An antibody Fv against an RNA recognition motif

A methionine on a helix of the target, an RNA recognition motif (RRM), lies at the center of this site, surrounded by side chains from both chains of an antibody Fv. Every structure and binding outcome described here is a computer prediction, not a measurement.

Target sequence: MVKIFVGGLRPDVSELDLVMYISLYAQVNTIKVVRDKVTKRCKGYAFLEMASQAEAEKAVSMLNGETFSGQVLNIKISEEPAPAPKPYVKASKPYENRRPRS

Starting Fv: VH: QVELVQSGAEVKKPGESLKISCKGSGYTSPLNLIGWVRQAPGKGLEWMGIIFPEESNARYSPSFQGQVTISADKSISTAYLQWSSLKASDTAMYYCARIPINSKSYTFDYWGQGTLVTVSS VL: DIALTQPASVSGSPGQSITISCTGTSSDVGDGYGVSWYQQHPGKAPKLMIYEVSKRPSGVSNRFSGSKSGNTASLTISGLQAEDEADYYCSSYNSGTITFVFGGGTKLTVL

In silico complex, binder last:
Amino acid sequence: MVKIFVGGLRPDVSELDLVMYISLYAQVNTIKVVRDKVTKRCKGYAFLEMASQAEAEKAVSMLNGETFSGQVLNIKISEEPAPAPKPYVKASKPYENRRPRS
Amino acid sequence: QVELVQSGAEVKKPGESLKISCKGSGYTSPLNLIGWVRQAPGKGLEWMGIIFPEESNARYSPSFQGQVTISADKSISTAYLQWSSLKASDTAMYYCARIPINSKSYTFDYWGQGTLVTVSS
Amino acid sequence: DIALTQPASVSGSPGQSITISCTGTSSDVGDGYGVSWYQQHPGKAPKLMIYEVSKRPSGVSNRFSGSKSGNTASLTISGLQAEDEADYYCSSYNSGTITFVFGGGTKLTVL
């Protein structure tokens, strides 16, 4: 699994719209849109785990600099280790339920 | 094996609320969408909307925006279709279907058995 | 609003081949992200028969094939059998609007 950074996102971006757009070009395993815990608005970026190095490179080559929802995407391969994937057939929290921070 | 199991048939009166369910199991991929499809008696298939249960993001067909609510509880792998006030014209078979992410065509590859909703006086 | 147009009915005899058409626009069919086809027997849920214009899921007979020419996708069933008698729907996905559409359906009768 290879992590990519996806910047250039509107505050009202949806995970659904973003994952369906990127998945047309490269195989995505997980998506995390970074949001303010109180307002739930996107902070301008997301992290995706791609199925392989080749899929991550395909996402960058095909989508970096392209327009999504009126804004230009900034996509690059992240050096951060990918988080472990959650079991998709097991019960998990319906949304990230971390307590809001001050 | 992917399996979608829907809640049982419903007989309701106009004005009543209803929430029907679609429980998924056997997914081999981490990301899945659940779509809802209506079929009125003797009629064709109509796409109502989709949900990404992982983040509870829903998207509606323009024809159904504001008419129903699509939601999910990922902790029990279940999607829902809900009406606040049923009409006789809501009488139909309702299917849920899985849409695998990472498909170029986005298809409904596994279907629930359907939930028959009958709304009559 | 994009509609996929299918014939209301088609018929054929056992052993023959038939073709069901699905006509849309360049964004739906011609230059789109592919067309899928579903079979529905009476009282049953639909079953995916063809995806990405011409691909078959595991377990679907090779008697079912798909193709596309211009803005028309086609489902061809060769070697017709009585069990093929069903309703058939095409469907497409529009990535610009994040919407799906089904054709109106075609009733196949096997005489």

Antibody residues carry H: or L: for the heavy or light chain, and residues without a prefix belong to the target. Numbering runs sequentially along each chain and follows no antibody scheme. Each design is compared with the baseline, the best sequence up to that point.

The first design is H:Leu33Ile + H:Phe52His, and the modelled interaction gets much weaker. In the baseline, H:Leu33 of CDR-H1 rests against Leu16 and Met20, while H:Phe52 of CDR-H2 covers Glu15, Leu16 and Ile31. A β-branched side chain and a polar ring may suit this largely hydrophobic patch poorly, but the variant cannot be placed reliably.

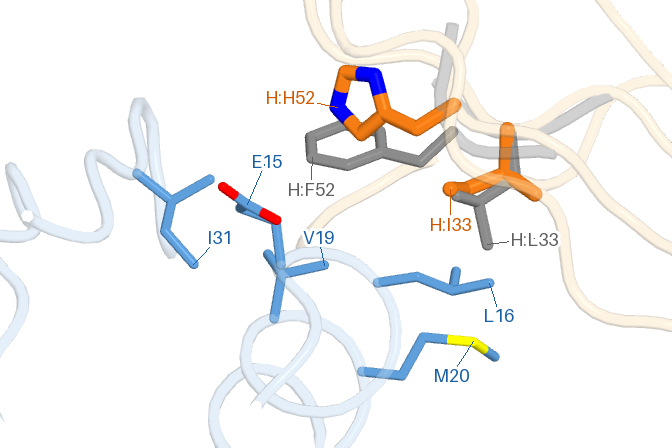
H:Leu33Ile + H:Phe52His overlaid on the baseline pose, with old side chains gray, new ones orange, and target Glu15, Leu16, Val19, Met20 and Ile31 blue. Here and below, any dashes link polar atoms that lie close in one sampled model; the text goes by what most predictions agree on, which may be fewer bonds.

H:Asn57His + L:Phe100Leu is computed to be unfavorable. H:Asn57 in CDR-H2 hydrogen-bonds to Glu15 and to the backbone of Glu15 and Leu16, and L:Phe100 in CDR-L3 touches Met20. Either set of contacts could suffer, though the new geometry is again too uncertain to tell.

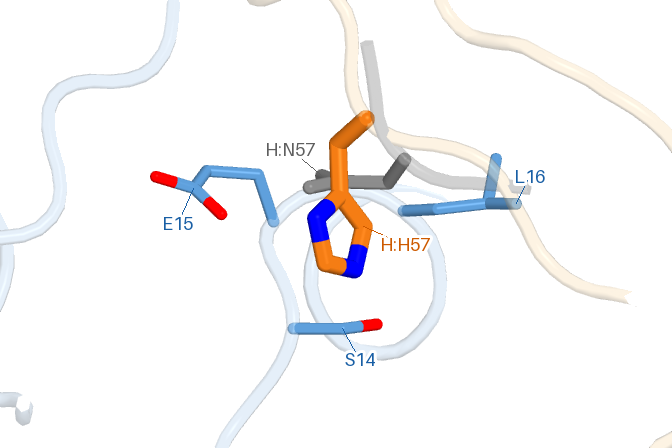
H:Asn57His beside Ser14, Glu15 and Leu16.

With H:Pro53Leu, the modelled interaction gets much stronger, and this becomes the baseline. Neither residue at this CDR-H2 position keeps a contact with the target, and H:Leu33 even lets go of Leu16, so contacts do not explain the gain. Proline restricts the backbone, and replacing it may let the loop settle better.

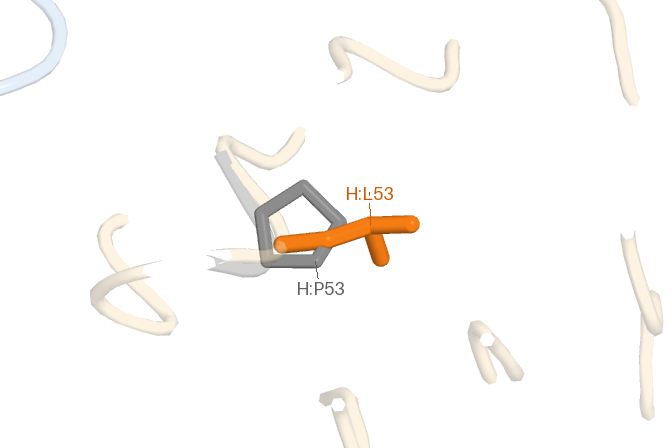
A close view of H:Pro53Leu.

The predicted effect of H:Tyr106Gly is strongly negative. This CDR-H3 tyrosine lies against Met20 and Leu24 and hydrogen-bonds to the Met20 backbone. Glycine keeps none of this, and the Fv shifts on the target. The tyrosine probably anchors the loop to the helix.

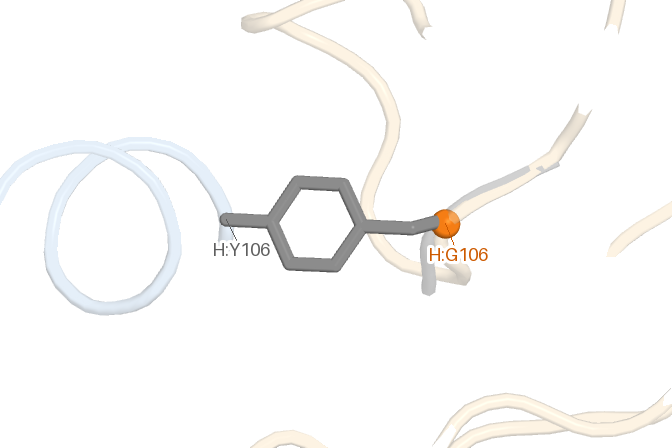
H:Tyr106Gly, with the baseline Fv overlaid on the new pose.

H:Leu33Met is computed to be highly unfavorable. Methionine touches Met20 just as leucine does, while H:Asn57 loses its hydrogen bond to Glu15. The contacts explain little of so large a drop, but a longer, more flexible side chain may fit this space less well.

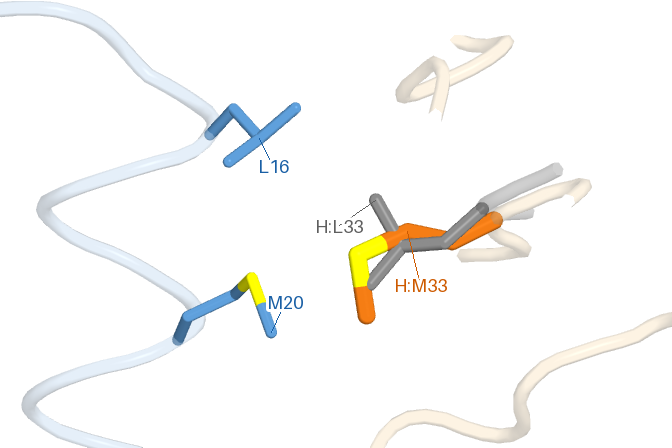
H:Leu33Met next to Leu16 and Met20.

For H:Phe52Tyr + H:Asn57Asp, the modelled interaction gets weaker. The Fv shifts, and the tyrosine keeps Glu15 and Leu16 but loses Ile31. The aspartate hydrogen-bonds to Ser14, yet sets a negative charge beside Glu15, where asparagine offers a hydrogen bond. Repulsion is plausible, although the two substitutions cannot be separated.

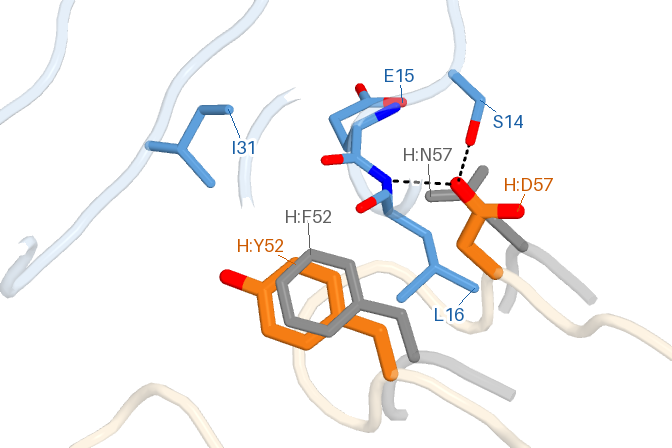
H:Phe52Tyr + H:Asn57Asp with Ser14, Glu15, Leu16 and Ile31.

H:Ser103Glu + L:Ser95Asn has a large negative predicted effect. The CDR-H3 residue only grazes Ser23 and Leu24, before and after, while L:Asn95 in CDR-L3 makes fuller contact with Leu24 than serine does. H:Tyr106 gains a hydrogen bond to Ser23, and H:Asn57 loses one to Glu15. These mixed changes leave the drop unexplained.

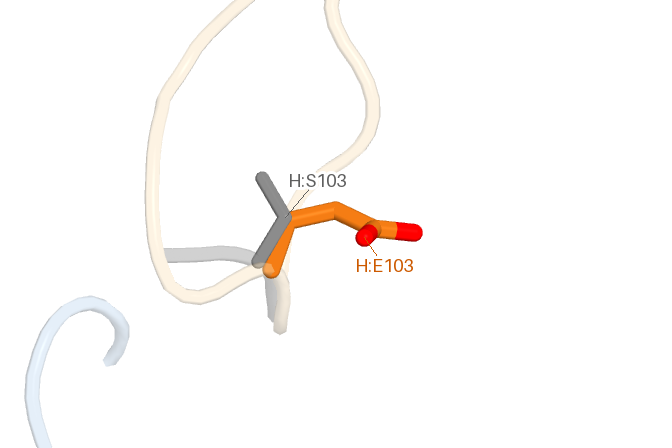
A close view of H:Ser103Glu.

H:Phe52Leu + H:Ser103Thr is computed to be favorable, and both substitutions join the baseline. Leucine gives up Ile31 but stays on Glu15 and Leu16, and threonine remains at the fringe of Ser23 and Leu24. Nearby, H:Leu31 trades Val28 for Val19, H:Ile50 leaves Leu16, H:Asn57 settles against Glu15, and H:Tyr106 hydrogen-bonds to Ser23. The benefit may come from this repacking, which either substitution could drive.

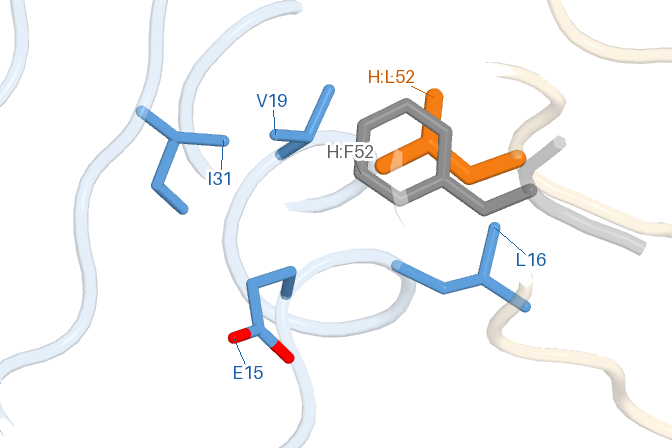
H:Phe52Leu among Glu15, Leu16, Val19 and Ile31.

With H:Leu33Phe + H:Leu52Lys, the modelled interaction becomes far weaker. The Fv adopts a different pose, in which phenylalanine reaches Leu16 as well as Met20, while lysine loses Glu15 and Leu16 and merely brushes Met20. Extra bulk, a charge at a hydrophobic patch, or both may be responsible.

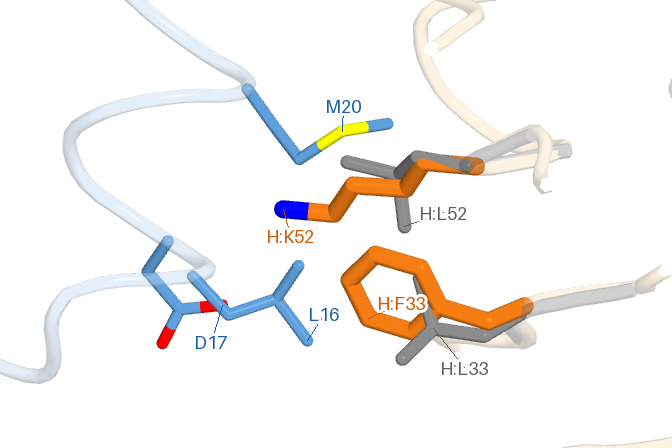
H:Leu33Phe + H:Leu52Lys near Leu16, Asp17 and Met20, with the baseline Fv overlaid on the new pose.

The predicted effect of H:Asn57His + H:Arg59Asn is negative. Histidine leans on Ser14 and lacks the asparagine's hydrogen bonds to Glu15 and Leu16. Further along CDR-H2, the arginine's salt bridge with Asp17 gives way to a neutral hydrogen bond and a contact with Leu16. Either change could loosen the hold on this acidic end of the helix.

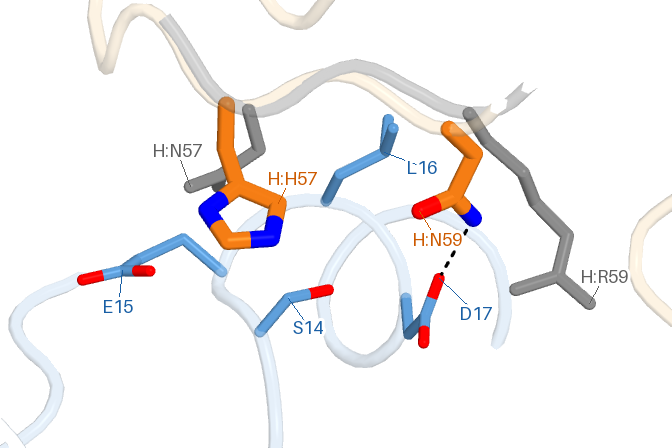
H:Asn57His + H:Arg59Asn alongside Ser14, Glu15, Leu16 and Asp17.

H:Leu31Ser makes the modelled interaction much weaker. This CDR-H1 leucine spans Val19 on the helix and Asn29 and Thr30 on the neighboring strand. Serine instead hydrogen-bonds to the Asn29 backbone, the Fv moves, and H:Asn102 loses its bond to the Val28 backbone. A small polar group apparently cannot replace the leucine's packing.

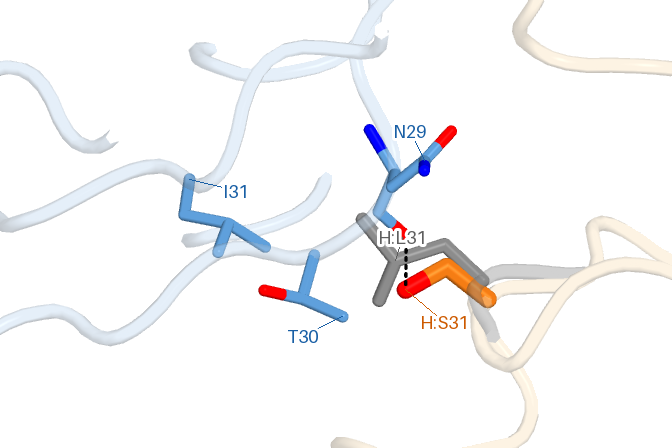
H:Leu31Ser by Asn29, Thr30 and Ile31, with the baseline Fv overlaid on the new pose.

L:Gly34Ser is computed to be about neutral, so the baseline stands. Neither residue at this CDR-L1 position engages the target consistently. Its neighbor L:Tyr33 loses contact with Leu24 and a hydrogen bond to Tyr25, while L:Ile98 gains Met20, suggesting that those losses are minor or offset.

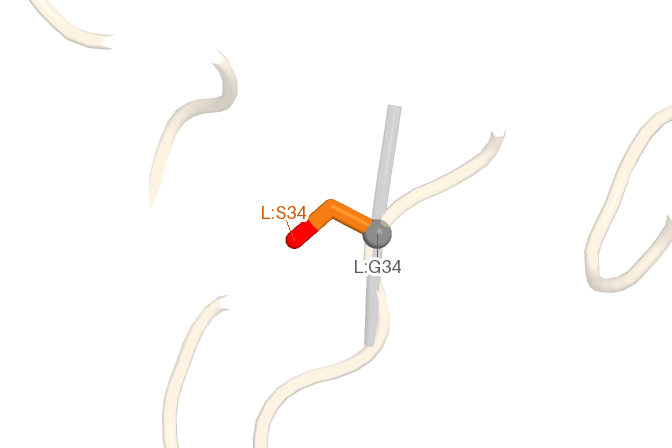
A close view of L:Gly34Ser.

H:Glu55Lys + L:Gly96Ile leaves the modelled interaction essentially unchanged and is not kept. In CDR-H2, lysine removes a like-charge pairing with Glu15 and hydrogen-bonds to the Ile31 backbone, while the CDR-L3 position stays clear of the target. The contacts look better, and do not explain why no gain follows.

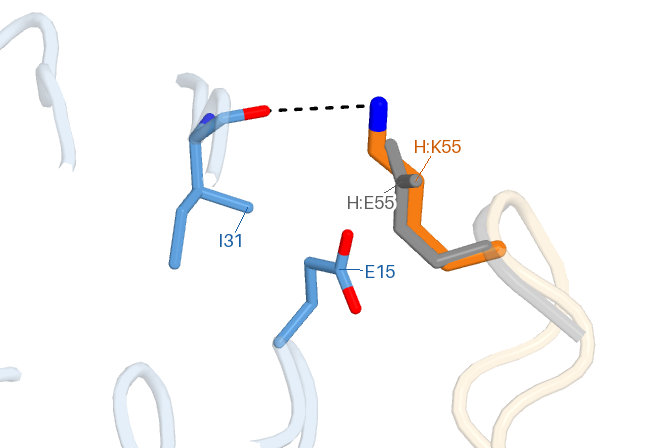
H:Glu55Lys with Glu15 and Ile31.

For H:Asn57Lys + H:Ile99Val, the predicted effect is positive, and the pair enters the baseline. Lysine exchanges the asparagine's hydrogen bonds for a salt bridge with Glu15, though it also approaches the positive Arg35. The CDR-H3 residue has no lasting target contact in either form, but in the same loop H:Asn102 gains a backbone hydrogen bond to Ser23 and H:Ile101 leaves Val19. The salt bridge or the loop adjustment could account for the gain.

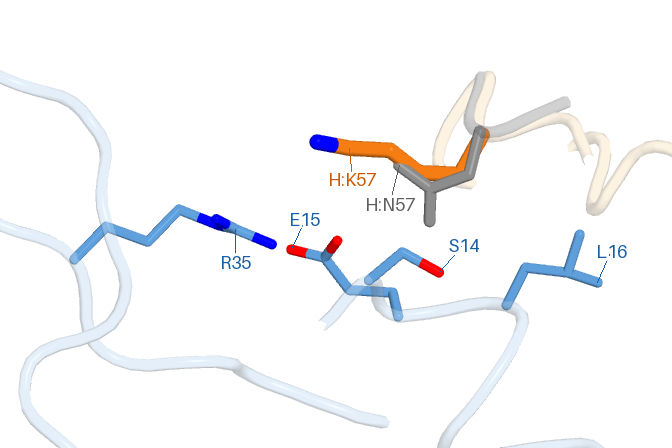
H:Asn57Lys near Ser14, Glu15, Leu16 and Arg35.

H:Lys57Gln + L:Tyr33Met has no appreciable predicted effect, and the baseline stays. Glutamine replaces the salt bridge with hydrogen bonds to Glu15 and the backbone of Glu15 and Leu16, and puts no charge near Arg35. Methionine drops the tyrosine's contacts with Leu24 and Tyr25. Neither the salt bridge nor that ring seems essential, although opposing effects may cancel.

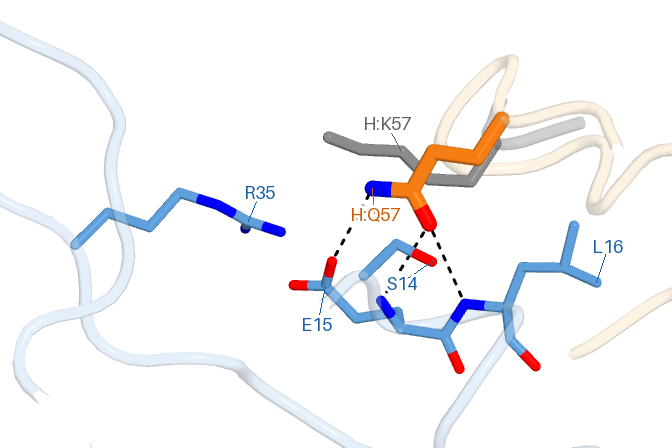
H:Lys57Gln near Ser14, Glu15, Leu16 and Arg35.

The best design overall carries H:Phe52Leu + H:Pro53Leu + H:Asn57Lys + H:Ile99Val + H:Ser103Thr. Its interface is predicted with confidence, and its modelled interaction is much stronger than that of the starting Fv.

Final Fv: VH: QVELVQSGAEVKKPGESLKISCKGSGYTSPLNLIGWVRQAPGKGLEWMGIILLEESKARYSPSFQGQVTISADKSISTAYLQWSSLKASDTAMYYCARVPINTKSYTFDYWGQGTLVTVSS VL: DIALTQPASVSGSPGQSITISCTGTSSDVGDGYGVSWYQQHPGKAPKLMIYEVSKRPSGVSNRFSGSKSGNTASLTISGLQAEDEADYYCSSYNSGTITFVFGGGTKLTVL

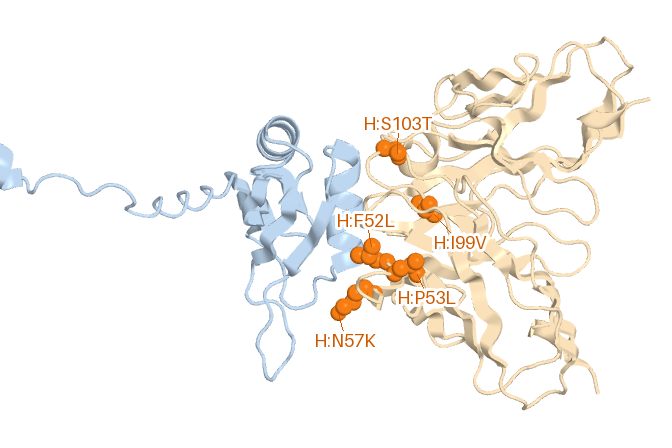
The whole final complex, with the target pale blue, the Fv pale orange and the substituted side chains as orange spheres.

Against this target, the predictions favor hydrophobic cover for Met20, supplied by H:Leu33, H:Ile50, H:Tyr106, L:Tyr93 and L:Phe100. Single substitutions give the firmest guidance: keep the large aromatic H:Tyr106 on the helix, H:Leu31 between helix and strand, and H:Leu33 at the center, and prefer H:Leu53 to proline just outside the interface.

Paired substitutions suggest, less certainly, a compact hydrophobe such as H:Leu52 over Leu16, lysine or an amide at H:57 facing Glu15, and the positive H:Arg59 opposite Asp17. The predictions argue against shrinking H:Leu31 or H:Tyr106 and against reshaping H:Leu33, and more tentatively against polar groups at H:52 and aspartate or histidine at H:57.